Mutating a minibinder against holo-[acyl-carrier-protein] synthase

The most distinctive residue at this site on bacterial holo-[acyl-carrier-protein] synthase is a loop isoleucine, which an 89-residue helical minibinder surrounds with side chains from separate helices. All structures and binding changes described here are computed predictions, and none is a laboratory measurement.

Target sequence: MIHGIGTDIVQIERVQRSLDRHGARFAARILAASERDGFAASRDPARFLAKRFAAKEAFGKALGTGVAIPATLHAVAVDHDERGKPLYCYGTALAGFLAERGLSAHLSLTDEVDYVVAFALIEKR

Starting binder: SLFEKFKEALAGDVESFVEFLNYLKENLSKKKAEMIASMLADYLQGMGVDATEEDIKNFKDEEKMKEFFEKLKEGDMDELKKGFESFMQ

In silico complex, binder last:
């Protein structure tokens, strides 16, 4: 059963301007701890952040809470499987919240030169 | 309610807040206590505080506990109430 869907679009240049203006503190607002090494190694930091931000906004919309407790920017993370497919990972609180409710989330990410689009689908067993 | 105990702790002092954290450890399952600690750490990180689940679970660093206490007093109590209610279902 579909619990919800969410989509979000992020302009990469807006993220770049925020990075230029605020530096590492801006990145720290968006990134979960597990995402920090990938960000540090990224050749395109603004696109990296845009992908994470879009994915987390989409997740909050799909859950129905928005980006707020339990689905904060630090509770939701994006990782990749062995084939490079993006997927959601969670901190302890959000993982427990989803498990108790039988919820599982799916992520699709795409980007162009100027924009990132994220789509999230949350299903209930 | 767990949220009401949290509010009472914040109306007191840092020691009242630490007593609340100990109450979680003593009276909730390990899993639920960890979920509440994780939720509080995530919330504090959103306020710009260097907080981890482990910091809250162990509540041994007095300077961090004071910082967390002061910042949580500035928090959105409606959002925190909703958070506590979400994790206690």
């Amino acid at each position: 059963m579909i619990h919800g869907i969410g989509t979000d679009i992020v302009q990469i240049e807006r993220v770049q301007r925020s990075l230029d203006r605020h530096g590492a503190r801006f990145a720290a607002r968006i990134l979960a701890a597990s995402e920090r090494d990938g960000f540090a190694a990224s050749r395109d930091p603004a696109r990296f952040l845009a992908k994470r931000f879009a994915a987390k906004e989409a997740f909050g919309k799909a859950l129905g809470t928005g980006v707020a407790i339990p689905a904060t920017l630090h509770a939701v993370a994006v990782d990749h499987d062995e084939r490079g497919k993006p997927l959601y990972c969670y901190g302890t609180a959000l993982a427990g919240f989803l498990a108790e409710r039988g919820l599982s989330a799916h992520l699709s990410l795409t980007d162009e030169v100027d924009y990132v689009v994220a789509f999230a689908l949350i299903e209930k067993r | 309610s767990l949220f009401e105990k949290f509010k009472e702790a914040l109306a007191g002092d840092v020691e009242s807040f630490v007593e609340f954290l100990n109450y979680l450890k003593e009276n909730l399952s390990k899993k639920k206590a960890e979920m509440i600690a994780s939720m509080l750490a995530d919330y504090l990180q959103g306020m710009g505080v260097d907080a981890t689940e482990e910091d809250i679970k162990n509540f041994k660093d007095e300077e961090k506990m004071k910082e967390f206490f002061e910042k949580l007093k500035e928090g959105d109590m409606d959002e925190l109430k909703k958070g506590f209610e979400s994790f206690m279902q």

That isoleucine is target Ile69, met by binder Met39 and Tyr43 from helix 3 and Glu79 from helix 6. The same binder helices also lie against a target helix carrying Thr92, Ala93, Gly96, Phe97, Glu100 and Arg101, while helix 3 reaches target loop residues His74 and Ala75. Each design is made from the running best, initially the starting binder, and compared with it.

1. First is the Asp42Asn/Phe87Tyr design, and the predicted verdict is a greatly impaired binder. Originally, binder Asp42 rests against target Ala75, and binder Phe87 against target Pro70, Ala93 and Phe97. The mutations remove a charge at one spot and bring a hydroxyl to a nonpolar patch at the other. The variant cannot be placed reliably on the target, and either change could be responsible.

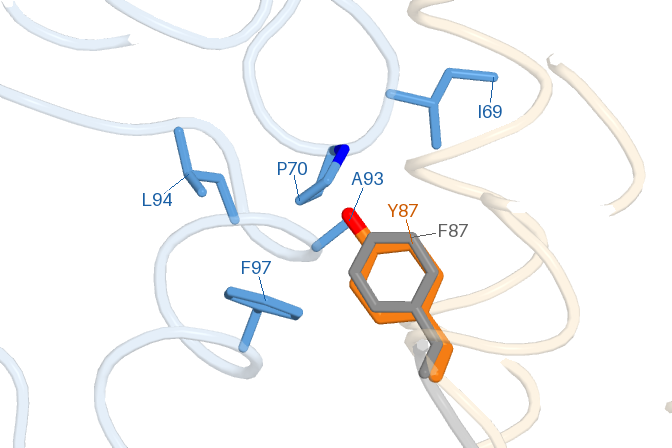
Binder Phe87Tyr, with the old side chain in gray and the new in orange, beside target Pro70, Ala93 and Phe97 in blue. Here and below, any dashes link polar atoms that lie close in one sampled model; some don't hold up in repeat predictions, and the text doesn't count them.

2. With Met35Leu introduced, the predicted affinity falls sharply. Binder Met35, on helix 3, lies across target Thr92, Ala93 and Gly96, whereas the leucine variant has no dependable bound position. Leucine is also hydrophobic, so shape is the likely issue: a flexible, unbranched methionine may settle over these small residues in a way that a branched side chain cannot.

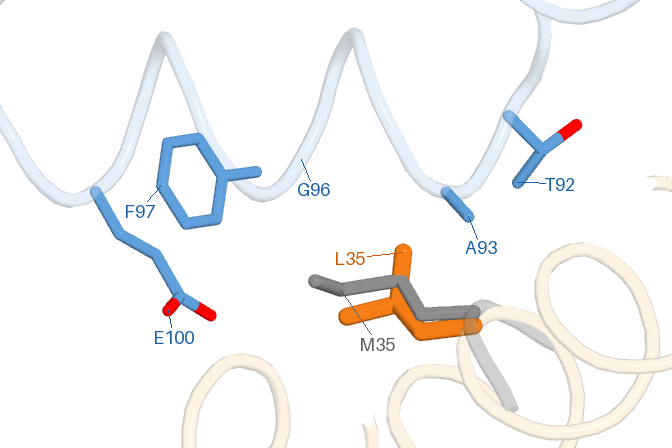
Binder Met35Leu with target Thr92, Ala93 and Gly96.

3. Next comes Met35Gln/Asp42Glu, and the predicted call is reduced binding. Glutamine roughly keeps methionine's reach but offers a polar amide to target Thr92, Ala93 and Gly96, while glutamate lengthens the acid beside target Ala75. Lost hydrophobic contact at binder position 35 is a plausible cost, but the docking is uncertain and this pair does not separate the effects.

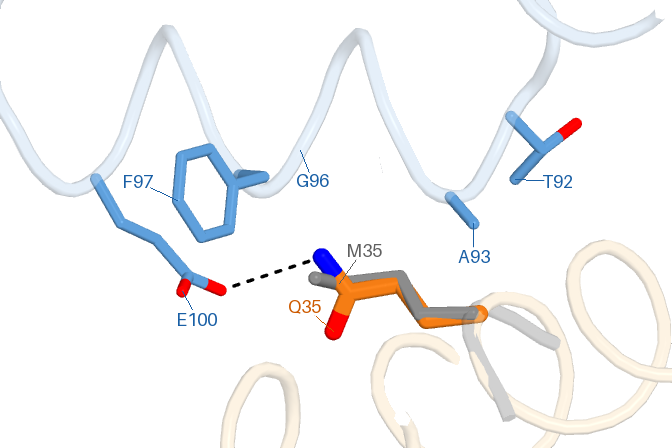
Binder Met35Gln with target Thr92, Ala93, Gly96 and Phe97.

4. When Glu53Leu is introduced, the modelled complex is about as tight as before. Binder Glu53, on helix 4, hydrogen bonds to target Thr92, which leucine only grazes. That bond therefore seems to add little, perhaps because water serves the same polar groups nearly as well. The mutation is not carried forward.

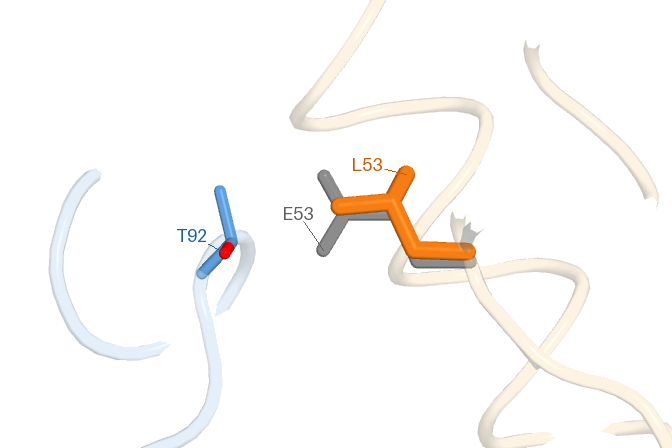
Binder Glu53Leu beside target Thr92.

5. For Gly83Ser, the predicted verdict is a much poorer binder. Binder Gly83, on helix 6, only brushes target Ile69, and with serine there the binder finds no clear placement. So faint a contact does not explain the loss by itself. One reading is that having no side chain here leaves room for the target loop.

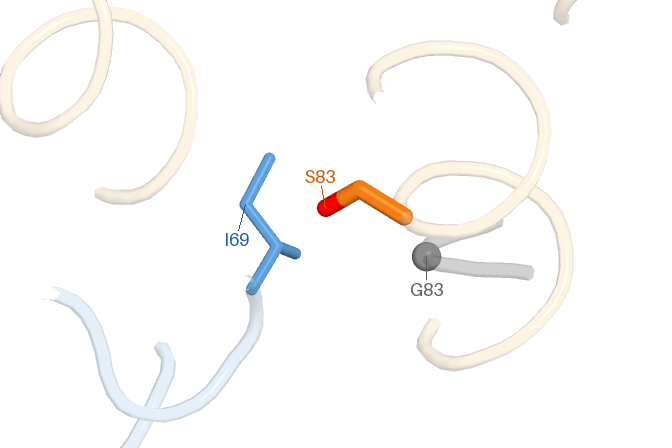
Binder Gly83Ser beside target Ile69.

6. With Glu79Phe in place, the computed affinity drops steeply. Binder Glu79 lies against target Ile69 and hydrogen bonds to its backbone. Phenylalanine might look like a good partner for isoleucine, but its ring cannot make that bond and needs more room. Either could matter, since the variant yields no trustworthy complex to inspect.

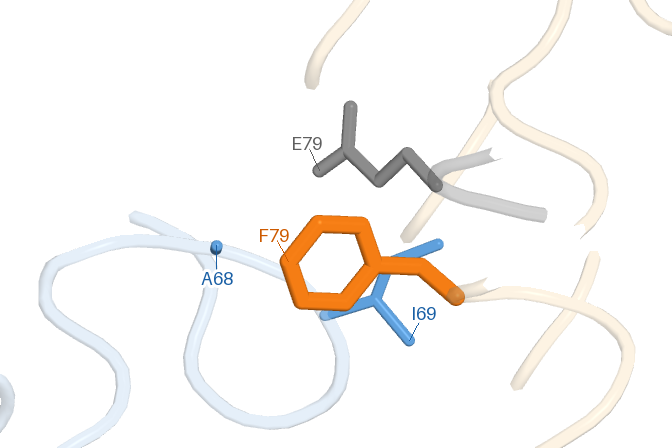
Binder Glu79Phe with target Ala68 and Ile69.

7. Turning to Ser38Asn/Gly83Met, the predicted call is greatly reduced binding. Binder Ser38, on helix 3, fits against target Thr92 and Ala93 and hydrogen bonds to the Ala93 backbone, while binder Gly83 sits by target Ile69. Both mutations enlarge a small residue, and no settled binding mode emerges. Crowding is plausible at either position.

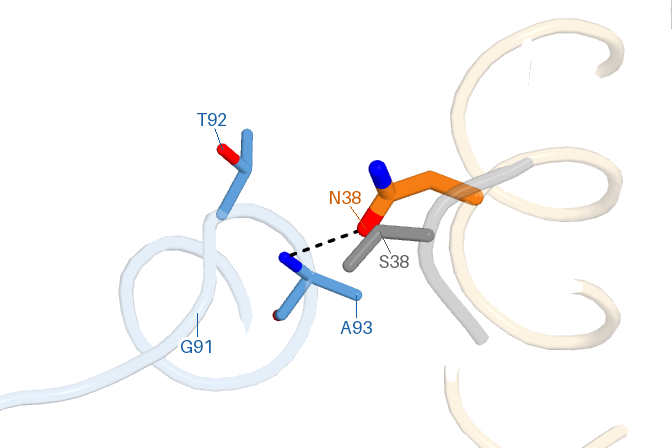
Binder Ser38Asn with target Gly91, Thr92 and Ala93.

8. When Lys32Ala is introduced, the complex is predicted to be far weaker. Binder Lys32, on helix 3, forms a salt bridge with target Glu100. Alanine has neither the charge nor the reach for it, and the binder's position becomes uncertain. The ion pair probably helps align helix 3 along the target helix.

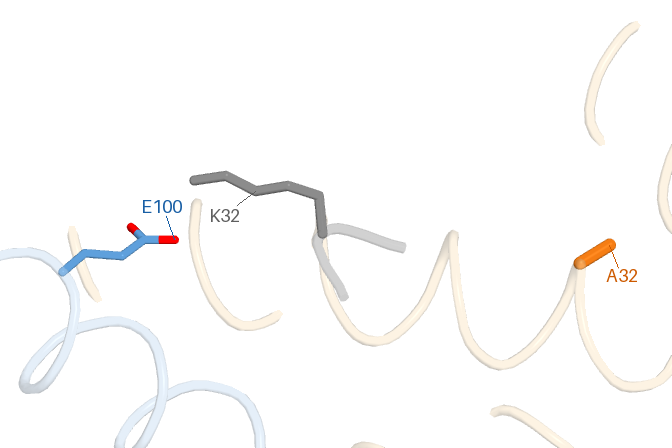
Binder Lys32Ala, laid onto the earlier design's pose, with target Glu100.

9. The Ser38Asn/Gly83Asp design gets a predicted verdict of severely impaired binding. It replaces the serine hydroxyl that bonds to the backbone of target Ala93, and puts a carboxylate near hydrophobic target Ile69, where shedding water would probably be costly. No reliable arrangement is found, and the blame cannot be divided between the mutations.

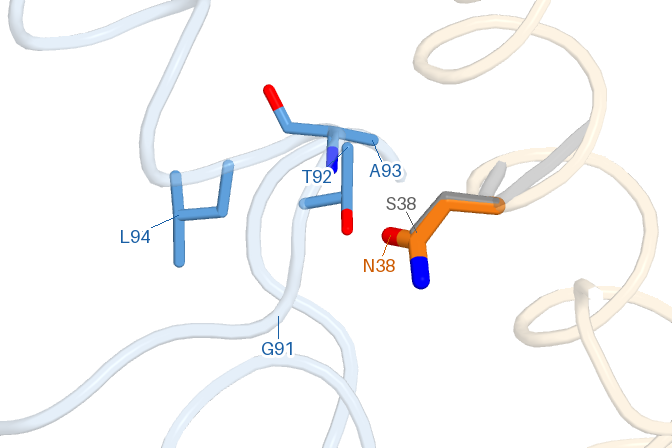
Binder Ser38Asn, laid onto the earlier design's pose, with target Gly91, Thr92, Ala93 and Leu94.

10. With Asp42Ala/Gln45Leu introduced, the expected affinity falls a long way. These neighbours on binder helix 3 meet a target loop, Asp42 at Ala75 and Gln45 at His74. Making both nonpolar leaves the complex poorly defined. This edge of the site may prefer polar partners, although both side chains also get shorter and neither change is isolated.

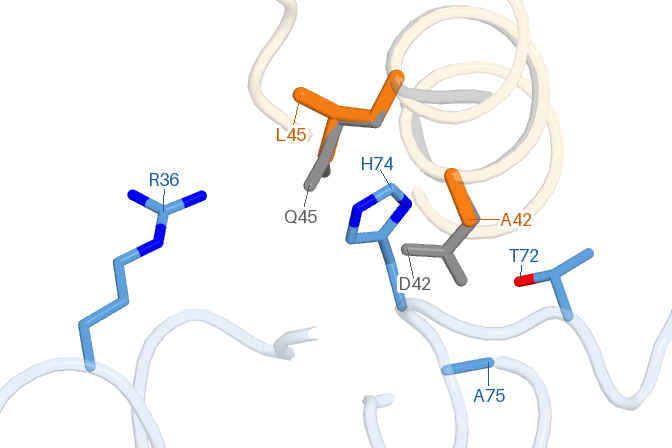
Binder Asp42Ala/Gln45Leu with target Arg36, Thr72, His74 and Ala75.

11. Looking at Glu34Asp/Asp42Glu, the predicted call is enhanced binding. With an extra methylene, binder Glu42 reaches target His74 as well as Ala75. Binder position 34, also on helix 3, only skims target Thr92 before and after, and binder Lys31 gains a salt bridge to target Glu100. The longer acid is an appealing explanation, but neither mutation can take sole credit. Both are carried forward in the new running best.

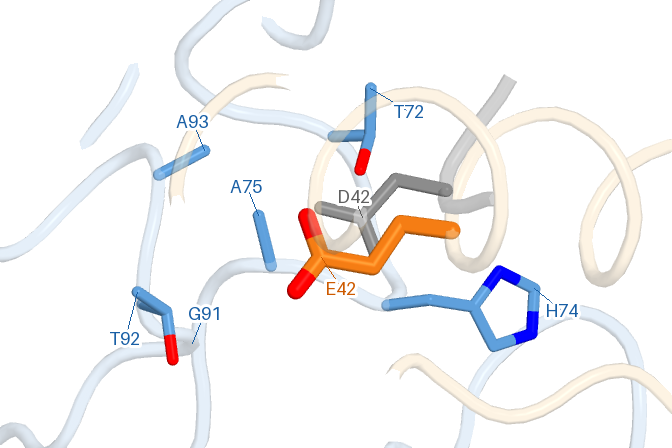
Binder Asp42Glu with target Thr72, His74 and Ala75.

12. When Ser38Tyr/Phe87Leu is introduced, the modelled complex is much weaker. In the running best, binder Ser38 hydrogen bonds to the backbone of target Thr92 and Ala93, and binder Phe87 touches target Ile69, Pro70, Ala93 and Phe97. The variant has no convincing docked structure. Tyrosine seems hard to fit where serine sits so near the backbone, though this pair alone cannot show which mutation hurts.

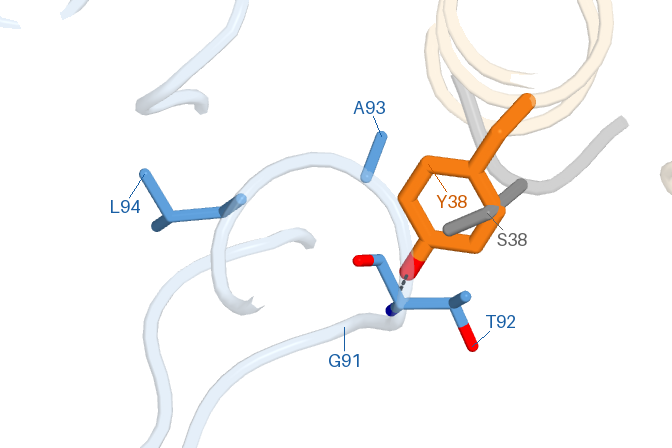
Binder Ser38Tyr with target Gly91, Thr92 and Ala93.

13. For Phe87Leu alone, the predicted verdict is a greatly improved binder. On helix 6, binder Leu87 keeps target Ala93 and Phe97 but gives up Ile69 and Pro70. A narrower footprint does not explain the gain, though a smaller hydrophobic group may let the binder seat more comfortably. The result also points to Ser38Tyr as the problem in design 12. Leu87 joins Asp34 and Glu42 in the running best.

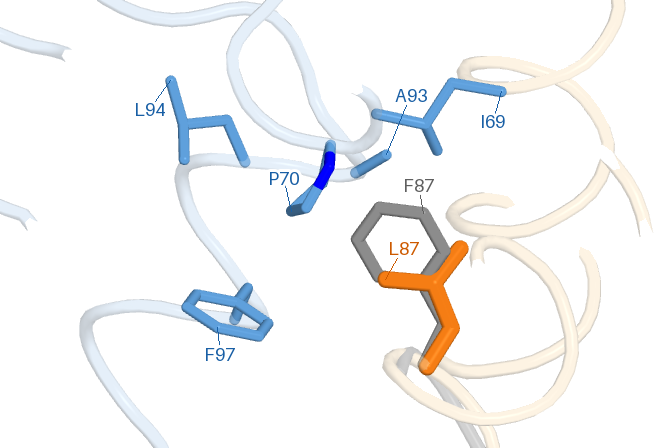
Binder Phe87Leu with target Ile69, Pro70, Ala93 and Phe97.

14. With Ser86Asp/Leu87Tyr introduced, the predicted affinity falls heavily. The backbone of binder Ser86 hydrogen bonds to target Arg101, so an aspartate there might seem attractive, yet the variant cannot be positioned with any certainty. Tyrosine restores aromatic bulk and adds a hydroxyl where leucine meets target Ala93 and Phe97. A poor fit would agree with design 1, but both designs carry a second mutation.

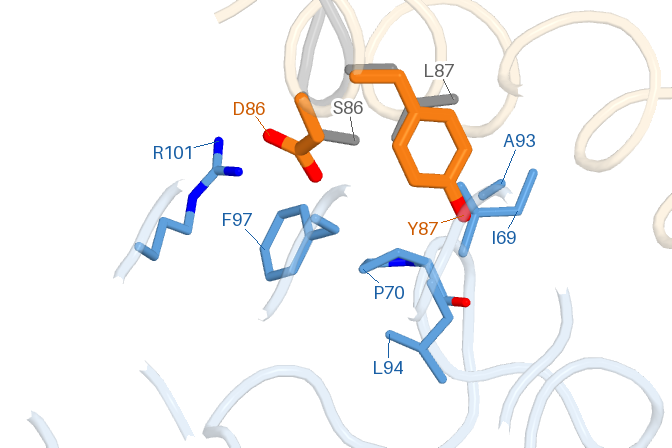
Binder Ser86Asp/Leu87Tyr with target Pro70, Ala93, Phe97 and Arg101.

15. On Glu42Tyr, the predicted call is strongly reduced binding. Binder Tyr42 keeps the glutamate's contacts with target His74 and Ala75 and extends to target Gly91, so lost contact is not the explanation. The missing negative charge or the rigid ring may be what costs. Touching more of the target need not mean suiting it better.

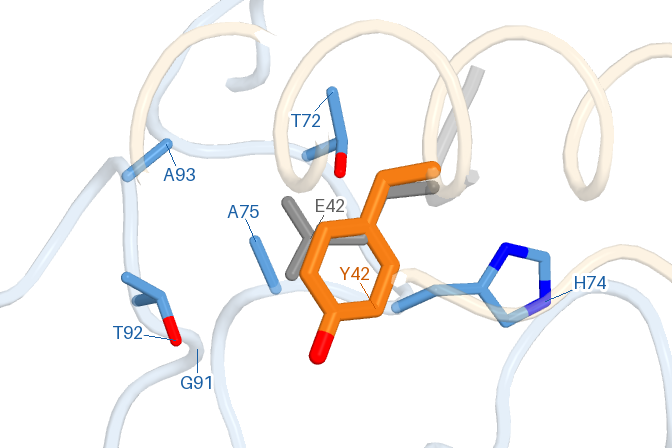
Binder Glu42Tyr with target His74, Ala75 and Gly91.

16. When Leu80Tyr is introduced, the computed complex is far weaker. Binder Leu80, on helix 6, makes only glancing contact with target Ile69, and tyrosine makes no consistent contact with the target. Over on helix 3, binder Glu42 loses target His74. That indirect effect suggests the larger residue disturbs how the binder's own helices fit together.

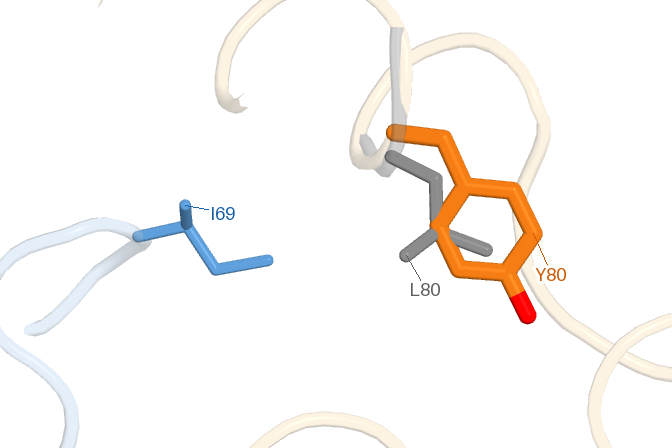
Binder Leu80Tyr beside target Ile69.

17. For Glu53Thr/Gly83Val, the predicted verdict is a badly impaired binder. In the running best, binder Glu53 both leans on and hydrogen bonds to target Thr92; the variant's contacts are too uncertain to read. Since position 53 tolerates leucine in design 4, suspicion falls on the branched valine near target Ile69. That fits the other replacements of binder Gly83, although threonine may contribute.

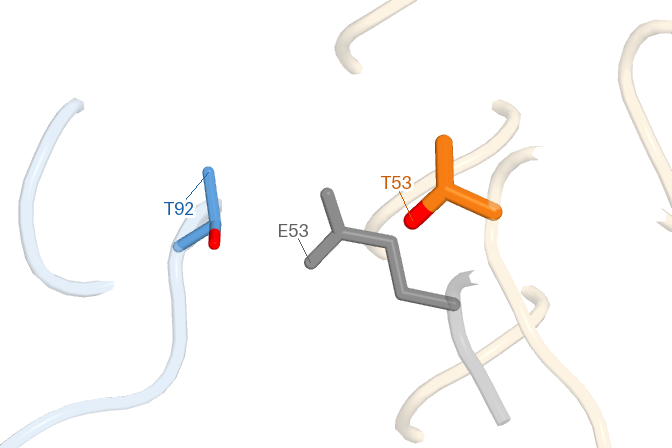
Binder Glu53Thr beside target Thr92.

18. With Met35Val introduced, the modelled affinity drops markedly. Methionine spans target Thr92, Ala93 and Gly96, but the shorter valine reaches only Ala93. Binder Lys32 also loses its salt bridge to target Glu100, and binder Glu53 no longer rests against target Thr92. Binder Glu79 regains a hydrogen bond to the backbone of target Ile69, apparently too little to compensate. Methionine's reach seems to support the contacts around it.

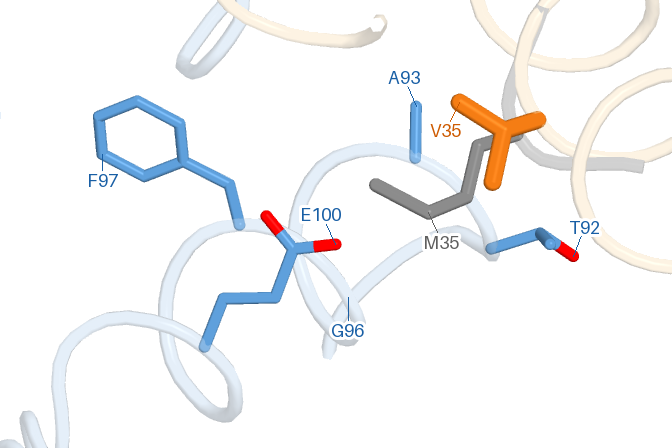
Binder Met35Val with target Thr92, Ala93, Gly96 and Glu100.

The overall best is design 13, which carries Glu34Asp/Asp42Glu/Phe87Leu. It is predicted to bind far better than the starting binder, and its interface is modelled with confidence.

Final binder: SLFEKFKEALAGDVESFVEFLNYLKENLSKKKADMIASMLAEYLQGMGVDATEEDIKNFKDEEKMKEFFEKLKEGDMDELKKGFESLMQ

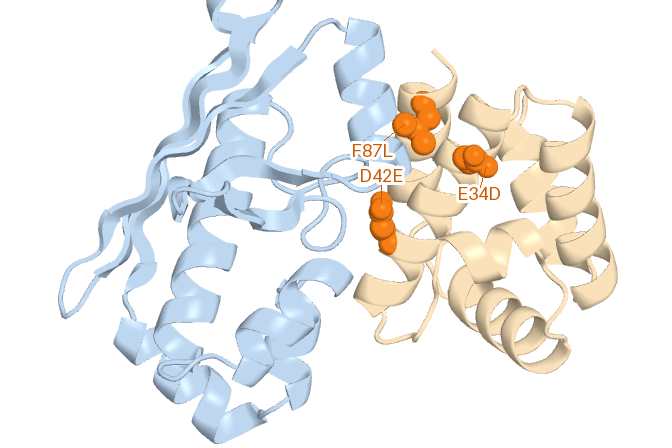
The whole final complex, with the target in pale blue, the binder in pale orange and the side chains changed by Glu34Asp/Asp42Glu/Phe87Leu as orange spheres.

So what does this target want from a binder? Along the target helix, the predictions favor side chains closely matched to the surface. Binder position 35 does best with long, flexible methionine over target Thr92, Ala93 and Gly96, and position 38 with a small serine that bonds to the target backbone. At binder position 87, leucine is preferred to phenylalanine against target Ala93 and Phe97, the only gain traced to a single mutation. Polar contacts complete this stretch: binder Lys32 supplies a positive partner for target Glu100, while binder Gln89 and the Ser86 backbone hydrogen bond to target Arg101.

At the target loops, the favored design surrounds Ile69 with binder Met39, Tyr43 and Glu79, keeping Leu80 and Gly83 alongside. Met39 and Tyr43 are never varied, so their role rests on the modelled structure alone. Target His74 is met by long polar side chains, binder Glu42 and Gln45, with the glutamate also covering target Ala75. Binder position 53 looks more forgiving.

The predictions argue against branched replacements for binder Met35, trimming Lys32 to alanine, and aromatic rings at binder positions 42, 79 and 80. They also disfavor even a small side chain at 83 and, on the less direct evidence of paired mutations, larger residues at 38 or tyrosine at 87. Overall, they favor compact hydrophobic contacts bordered by polar ones, with small residues kept where the two proteins approach closely.